Engineer: The target is a barstar (barnase inhibitor) domain-containing protein: MSAHRFDLDLTQPAQSGVYFVGTADLDRLAKAARRDELQVCRTDLGGCADKHELLQRLAVSLTLPASFGHNWDALADCLRDMGWLPAWGYVLLFERGDDLRNAAPEDFTTLLGVLDDAATFGADHDKPWFAFLALPDEAFDGS

The starting design is a 73-residue minibinder: PPERVEQRVRVRFADGREVEGVLVREDGRLYVEVEGRRYPVRRMNILIRSDRVLVRIRDPDGRLIRASYERED

Structure prediction before any mutation:
């Protein structure tokens, strides 16, 4: 009998991180996160071509404060302290993540780094913090 | 407190060989253990699907190592 304790547990701060998921799994993850009363934010990266468009979409999907500076440092600061969306933990879901990677690979890499830093900060402060980026299997295999 | 958690995985090396290995979570760190070796796993090396989990890592020579397990209901 297989040990199922390896499955992801969104309530565990130590498991906070950036993960890739299949496109069909985003709704399941959103449902699981909401069941545990985590704050869920969804961002669709379909057709997202660069940093400028990415930051605009994040400002909307995360309801970032009007003072948001629209740069990587401002995003990183916001993701470490999401006081305008108070919750005990956070789950960010990104649809069509491969569109940004294909169009602007350096911006995609920077996004992953900013998300990973936020998740590490969340884990260090006993706060579940997850980002899930949807990719088709072939895009994951190609990385 | 979490201890060592193990999950059996099917491991495929770049040369096409398939063997059984173990995906391990120990002290907050992830590894694939196979053929007496331990390969560190970052969370971004993981793709989670409803039916299975895929792990993709590169050894020090840049060769791709694929591991997977089927998720049970």
């Amino acid at each position: 009998m297989s040990a199922h304790r390896f499955d992801l547990d969104l309530t565990q701060p130590a498991q906070s991180g950036v993960y890739f998921v299949g496109t069909a799994d985003l709704d399941r993850l959103a449902k699981a996160a909401r069941r545990d009363e985590l704050q869920v934010c969804r961002t669709d990266l379909g057709g997202c071509a660069d940093k400028h468009e990415l930051l605009q979409r994040l400002a909307v999907s995360l309801t970032l404060p009007a003072s948001f500076g629209h740069n990587w440092d401002a995003l990183a600061d916001c993701l470490r302290d999401m006081g305008w969306l108070p919750a005990w933990g956070y789950v960010l879901l990104f649809e069509r993540g491969d569109d940004l990677r294909n169009a602007a690979p350096e911006d995609f890499t920077t996004l992953l780094g900013v998300l990973d830093d936020a998740a590490t900060f969340g884990a260090d402060h006993d706060k579940p913090w997850f980002a899930f980026l949807a990719l088709p299997d072939e895009a994951f295999d190609g990385s | 407190p979490p201890e060592r958690v193990e999950q059996r995985v099917r491991v495929r090396f770049a040369d096409g060989r398939e063997v059984e290995g173990v995906l391990v979570r120990e002290d907050g760190r992830l590894y694939v253990e196979v053929e007496g070796r331990r390969y560190p796993v970052r969370r971004m090396n993981i793709l989670i699907r409803s039916d299975r989990v895929l792990v993709r890592i590169r050894d020090p020579d840049g060769r791709l190592i694929r591991a997977s397990y089927e998720r049970e209901d």

How does it sit?

Analyst: All structures and binding changes here are computed predictions for each variant, not measurements. Binder residues 44 to 48 run alongside a target strand, making backbone hydrogen bonds with its Val18, Phe20 and Gly22. The binder's Val5, Gln7, Leu23, Arg25 and Leu30 gather around target Phe6, while its Arg49 and Arg56 form salt bridges with target Asp137 and Asp141.

Engineer: Binder Leu23 rests against target Phe6. How does p.Leu23Gln compare with the parent sequence, meaning the best design so far?

Analyst: It probably underperforms the parent, and no reliable binding pose emerges. A polar amide is likely a poorer partner than leucine for an aromatic ring.

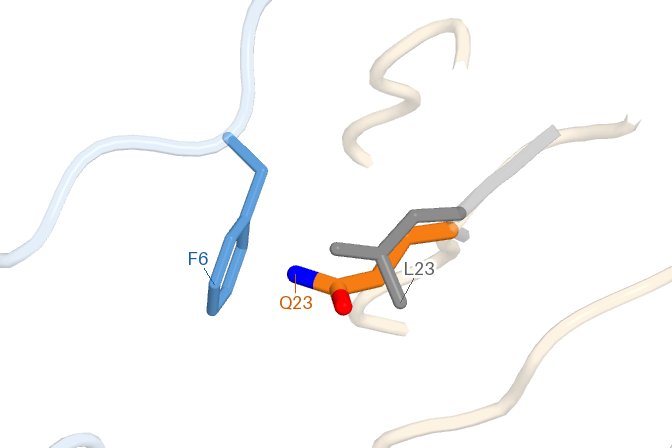
The p.Leu23Gln substitution beside target Phe6, with the old side chain gray, the new one orange and target residues blue. Dashes in these pictures mark polar contacts in a single prediction; the text counts only contacts that most of the models share.

Engineer: Binder Val24 grazes target Phe6, and Arg58 grazes target Ser143. After p.Val24Tyr with p.Arg58Asn, is binding more or less avid?

Analyst: Less avid, the prediction suggests, with no settled pose. Such faint original contacts don't explain the loss, and neither substitution can be singled out.

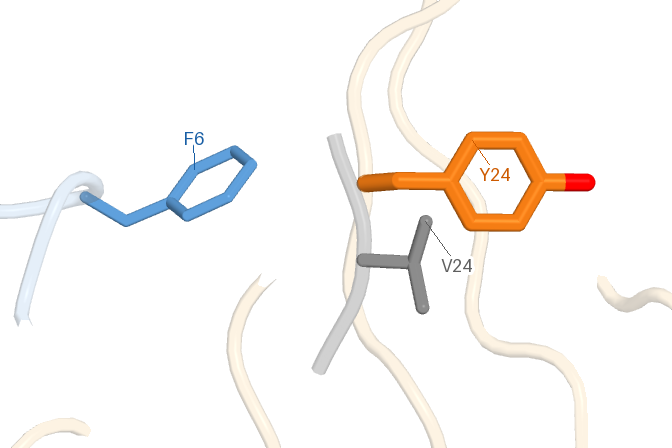
The p.Val24Tyr substitution near target Phe6.

Engineer: Binder Arg56 lies against target Phe140 and Asp141, hydrogen bonding to the former's backbone and pairing with the latter's charge. What does p.Arg56Val do, together with p.Arg58Leu at the edge by target Ser143?

Analyst: The pair is predicted to loosen the interaction, leaving the pose uncertain. Valine cannot supply arginine's reach or charge, a plausible cause, though position 58 may contribute.

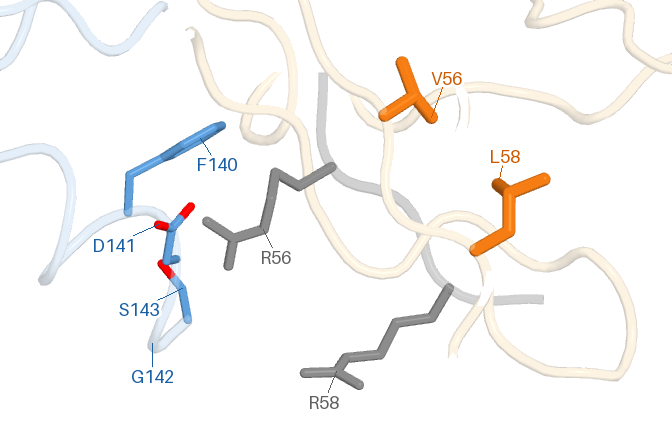
The p.Arg56Val and p.Arg58Leu variant laid onto the parent's pose, near target Phe140, Asp141 and Ser143.

Engineer: Binder Arg43 hydrogen bonds to target Tyr19 and the backbone of Ala14 and Gln15. Binder Ile48 touches target Leu8 and Tyr19 while pairing with the target strand. Is binding preserved with p.Arg43Lys and p.Ile48Leu?

Analyst: Preserved and improved, as modelled, so this becomes the parent sequence. Lys43 bonds to the target backbone at Ala14 and Ser16 and leans on Gln15 and Tyr19. Leu48 keeps the strand pairing and the Tyr19 contact, but not Leu8. Lysine may suit that loop's backbone oxygens, or leucine may fit more comfortably; the credit can't be divided.

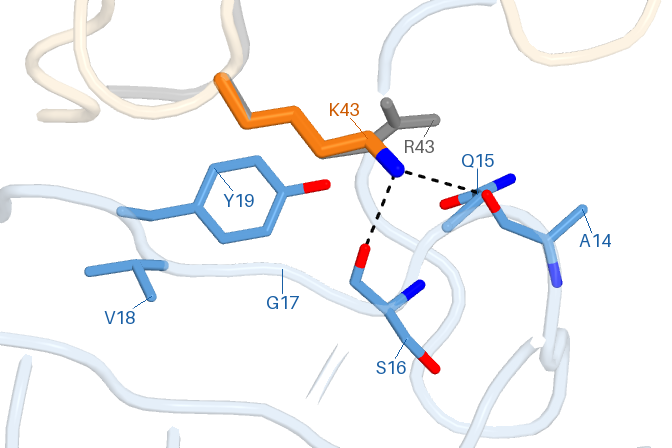
The p.Arg43Lys substitution beside target Ala14, Gln15, Ser16 and Tyr19.

Engineer: Binder Ile46 makes a backbone bond with target Phe20, and Glu70 has no lasting target contact. True or false: p.Ile46Tyr with p.Glu70Asp binds less tightly than the parent.

Analyst: True, far less tightly by prediction, and without a dependable pose. A bulky ring may crowd the paired strands, although the change at 70 cannot be excluded.

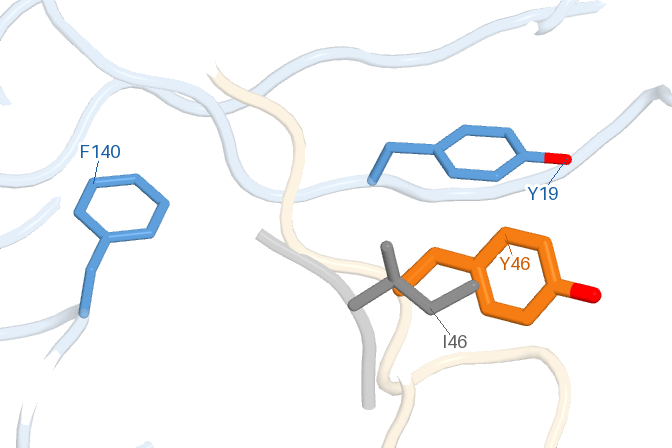
The p.Ile46Tyr substitution with target Tyr19 and Phe140.

Engineer: Binder Met44 pairs its backbone with target Val18 and nestles among Val18, Leu112 and Asp116. Binder Arg49 bridges to target Asp137. Do p.Met44Trp and p.Arg49Thr make a better binder?

Analyst: No, the predicted binder is much worse, with no clear placement. Rigid tryptophan may not fit where flexible methionine does, and threonine cannot form the salt bridge. Either could be responsible.

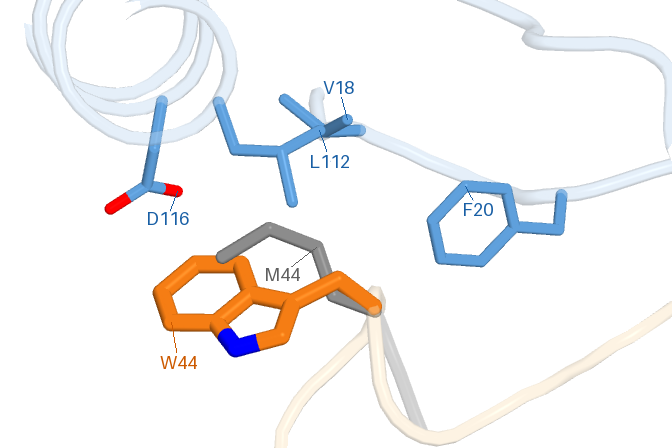
The p.Met44Trp substitution among target Val18, Phe20, Leu112 and Asp116.

Engineer: The binder's terminal Asp73 makes no persistent target contact. How does p.Asp73Glu compare?

Analyst: It probably matches the parent, which stays. Glu73 keeps the charge and also stays free of the target. Elsewhere, binder Lys43 gains contact with target Ser16 and binder Arg25 loses a bond to target Arg5's backbone, with no apparent net effect.

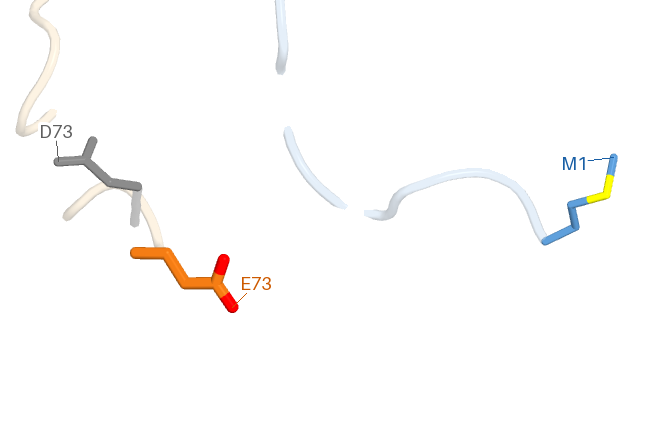
The p.Asp73Glu substitution with target Met1.

Engineer: Binder Arg49 both touches target Asp137 and pairs with its charge. Is binding more or less avid after p.Arg49Tyr alone?

Analyst: Much less avid, it seems from the prediction, and the pose is unresolved. Tyrosine offers bulk but no positive charge, which suggests the salt bridge matters.

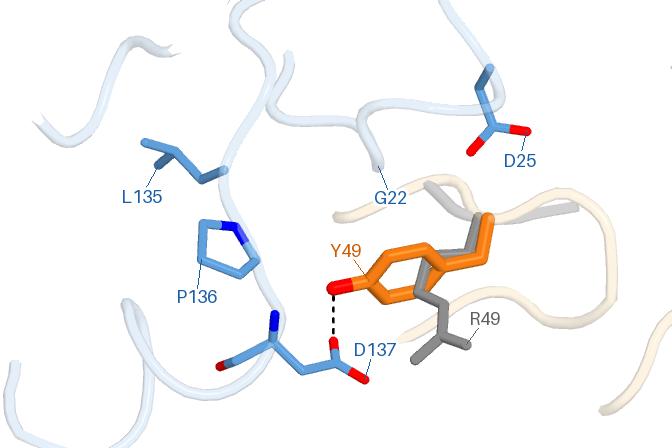
The p.Arg49Tyr substitution near target Asp25, Leu135 and Asp137.

Engineer: Binder Leu47 sits against target Phe20, Val21, Asp137 and Phe140. Say what p.Leu47Gly does to the interaction.

Analyst: It is expected to loosen it severely, and no trustworthy pose remains. Glycine removes the side chain covering this largely hydrophobic patch, and its flexibility may also unsettle the binder's strand.

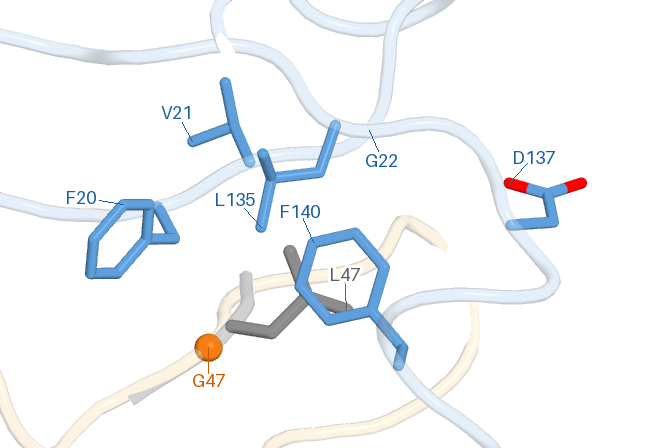
The p.Leu47Gly substitution facing target Phe20, Val21, Asp137 and Phe140.

Engineer: Binder Leu48 touches target Tyr19, with backbone bonds to Phe20 and Gly22. Is binding preserved with p.Leu48Val?

Analyst: No, predicted binding falls sharply, with no convincing pose. Valine generally suits strands, but it may be too short to pack here as leucine and isoleucine do.

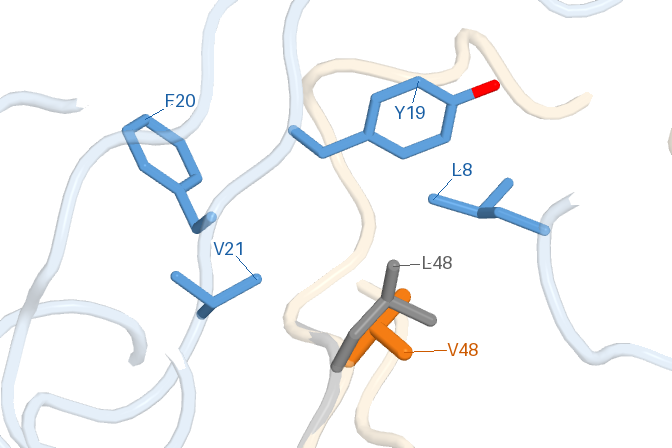
The p.Leu48Val substitution near target Leu8, Tyr19, Phe20 and Val21.

Engineer: Binder Ile46 holds target Phe20 through its backbone alone. True or false: p.Ile46Leu binds less tightly than the parent.

Analyst: False; it is predicted to bind more tightly and becomes the parent sequence. Leu46 keeps that bond and adds contact with target Tyr19. Branching one carbon farther from the backbone probably lets it reach the ring.

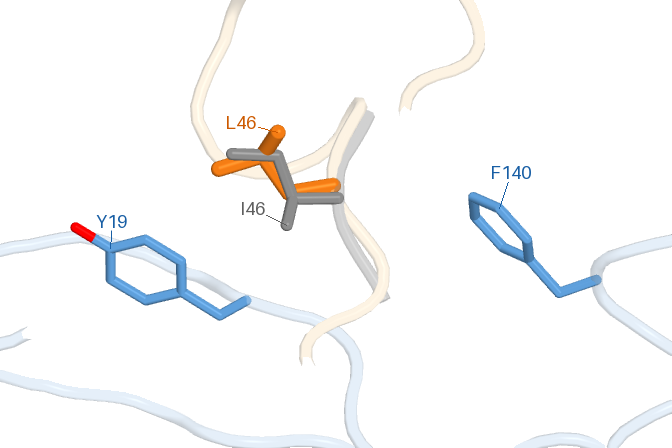
The p.Ile46Leu substitution with target Tyr19 and Phe140.

Engineer: Binder Glu70 sits in a loop without steady target contact. Does p.Glu70Pro make a better binder?

Analyst: Yes, according to the prediction, and it is carried forward. Pro70 has no steady contact either, but the interface shifts. Binder Gln7 and Arg49 engage target His4, and Gln7 bonds to target Arg5's backbone. Meanwhile binder Leu46 and Arg56 lose their bonds to the target backbone, and binder Arg71 loses its salt bridge with target Asp7. Proline may act indirectly by stiffening the loop, but the contacts don't settle it.

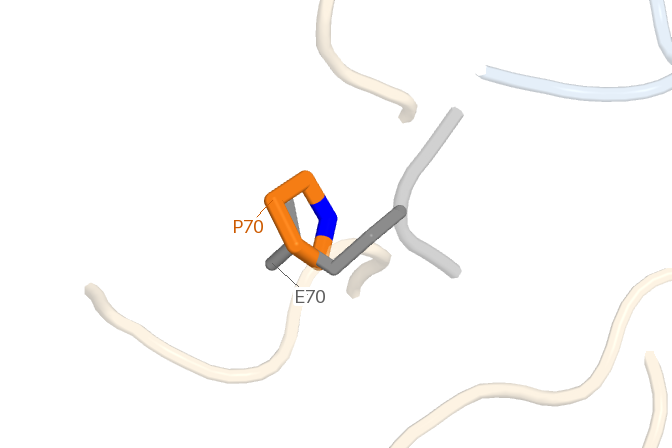
The p.Glu70Pro substitution, with no target residue close enough to draw.

Engineer: Binder Leu30 touches target Phe6, while Pro60 and Arg71 now make no steady contact. Evaluate p.Leu30Val, p.Pro60Glu and p.Arg71Tyr together.

Analyst: This variant probably outperforms the parent, and replaces it. Val30 still meets target Phe6, and the other two remain off the interface. Binder Arg25 gains contact with target Gln15 and a bond to Asp7's backbone, and binder Lys43 regains its bond to target Ala14. Smaller valine might let its neighbors settle closer, but no substitution is isolated.

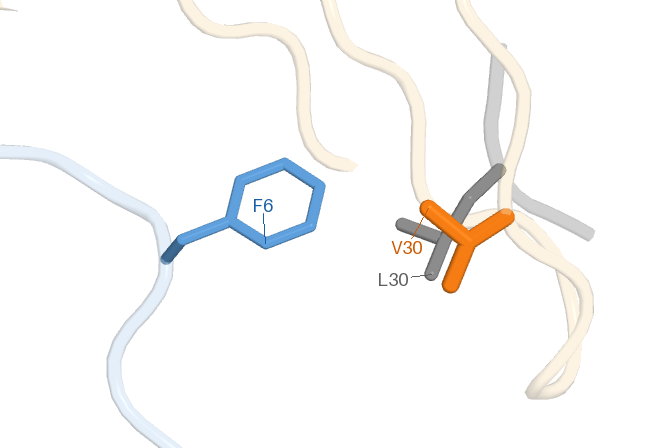
The p.Leu30Val substitution beside target Phe6.

Engineer: Binder Arg49 now has a backbone bond to target His4 as well as its Asp137 salt bridge. More or less avid after p.Arg49His?

Analyst: Far less avid, as computed. His49 keeps the His4 bond and adds one to target Asp25, but loses Asp137. Like threonine and tyrosine, mostly neutral histidine seems unable to replace a long, positively charged side chain.

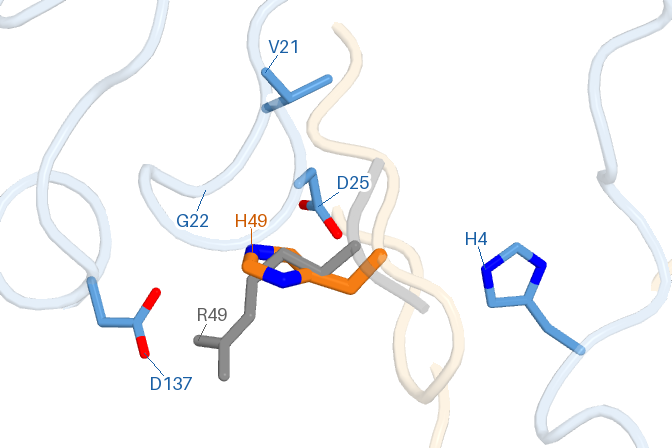
The p.Arg49His substitution among target His4, Asp25 and Asp137.

Engineer: Binder Leu46 touches target Tyr19 and again shows its backbone bond with Phe20. What does p.Leu46Val do?

Analyst: It greatly loosens the modelled interaction. Val46 keeps the backbone bond but loses Tyr19, and binder Arg56 regaining its bond to target Phe140 doesn't make up for it. As with isoleucine, branching close to the backbone appears to leave the ring out of reach.

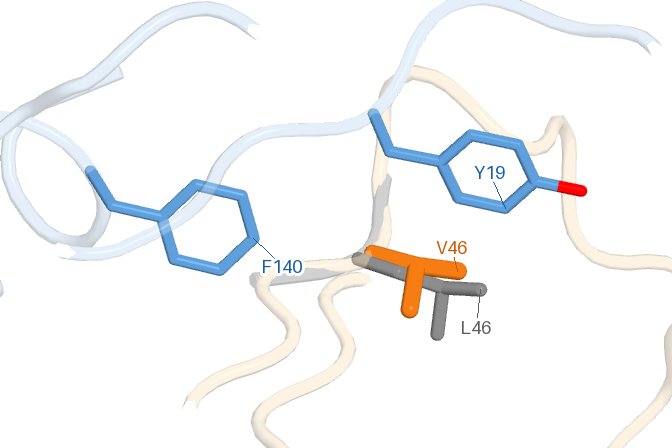
The p.Leu46Val substitution with target Tyr19 and Phe140.

Engineer: Binder Leu23 rests on target Phe6, and Val24 brushes it. Binder Leu48 now touches target Leu8 and Tyr19 and pairs with Phe20. Is binding preserved with p.Leu23Met, p.Val24Ala and p.Leu48Phe?

Analyst: No, it is predicted to be heavily reduced. Met23 and Ala24 leave target Phe6. Phe48 keeps Tyr19 and the strand pairing, adding a bond with Gly22, but loses Leu8. Binder Met44 gains target Phe20, while binder Gln7 loses target His4 and binder Arg25 loses target Asp7 and Gln15. The cluster around Phe6 seems to loosen, though no single substitution can be blamed.

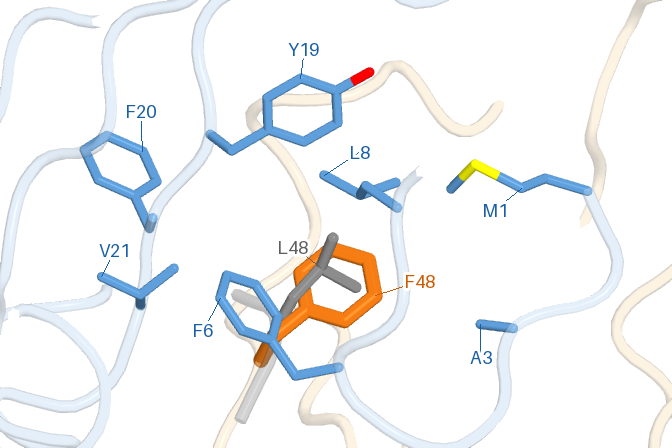
The p.Leu48Phe substitution near target Phe6, Leu8, Tyr19 and Phe20.

Engineer: Binder Leu46 has its target Tyr19 contact and Phe20 backbone bond. True or false: p.Leu46Met binds less tightly than the parent.

Analyst: False; predicted binding is roughly equal, so the parent stays. Met46 keeps both interactions and also touches target Phe6. Reaching Tyr19 with a nonpolar, nonaromatic side chain seems to be what counts.

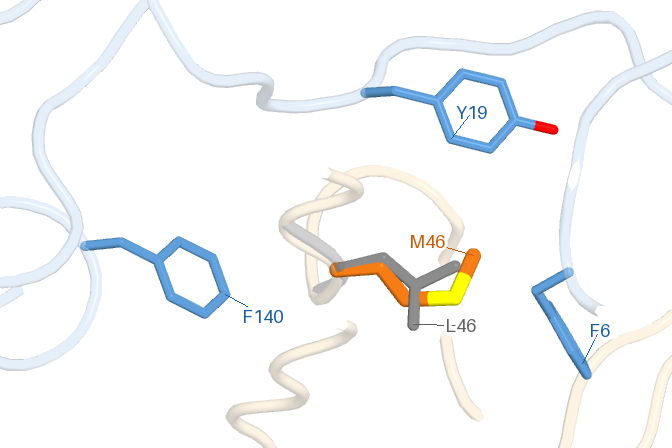
The p.Leu46Met substitution with target Phe6, Tyr19 and Phe140.

Engineer: Which design is best overall?

Analyst: The one carrying p.Leu30Val, p.Arg43Lys, p.Ile46Leu, p.Ile48Leu, p.Pro60Glu, p.Glu70Pro and p.Arg71Tyr. It is predicted to bind far better than the start, with a confidently modelled interface.

Its sequence is: PPERVEQRVRVRFADGREVEGVLVREDGRVYVEVEGRRYPVRKMNLLLRSDRVLVRIRDEDGRLIRASYPYED

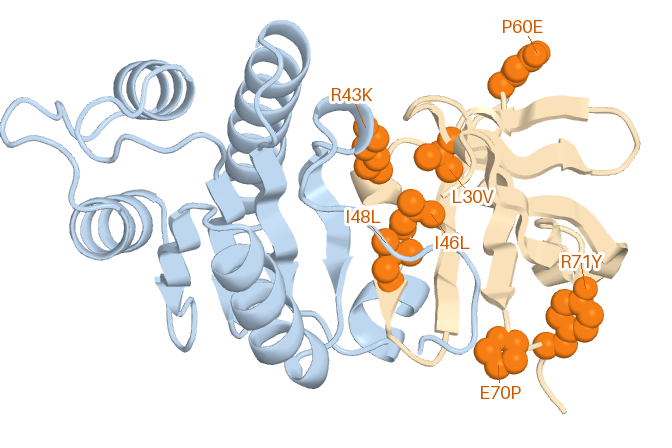
The whole final complex, with the target pale blue, the binder pale orange and side chains that differ from the start as orange spheres.

Engineer: What does this target want from a binder?

Analyst: The predictions favor a strand paired with target Val18 and Phe20, carrying well-fitted hydrophobic side chains. That means leucine or methionine at binder position 46 for target Tyr19, leucine at 47 for Phe20, Val21 and Phe140, and leucine at 48 for Leu8 and Tyr19. They also favor arginine at 49 for target Asp137, and leucine at 23 against target Phe6.

Evidence from combined substitutions is less direct, but supports lysine at 43 by the target's Ala14 to Ser16 backbone, methionine at 44 by Val18 and Leu112, arginine at 56 by Phe140 and Asp141, and valine at 30 by Phe6. Proline at 70 appears to help from outside the interface.

The predictions argue against shrinking positions 46 to 48, removing the charge at 49, or putting glutamine at 23. Aromatic rings at 44, 46 and 48 also look risky, though each appears only alongside other substitutions.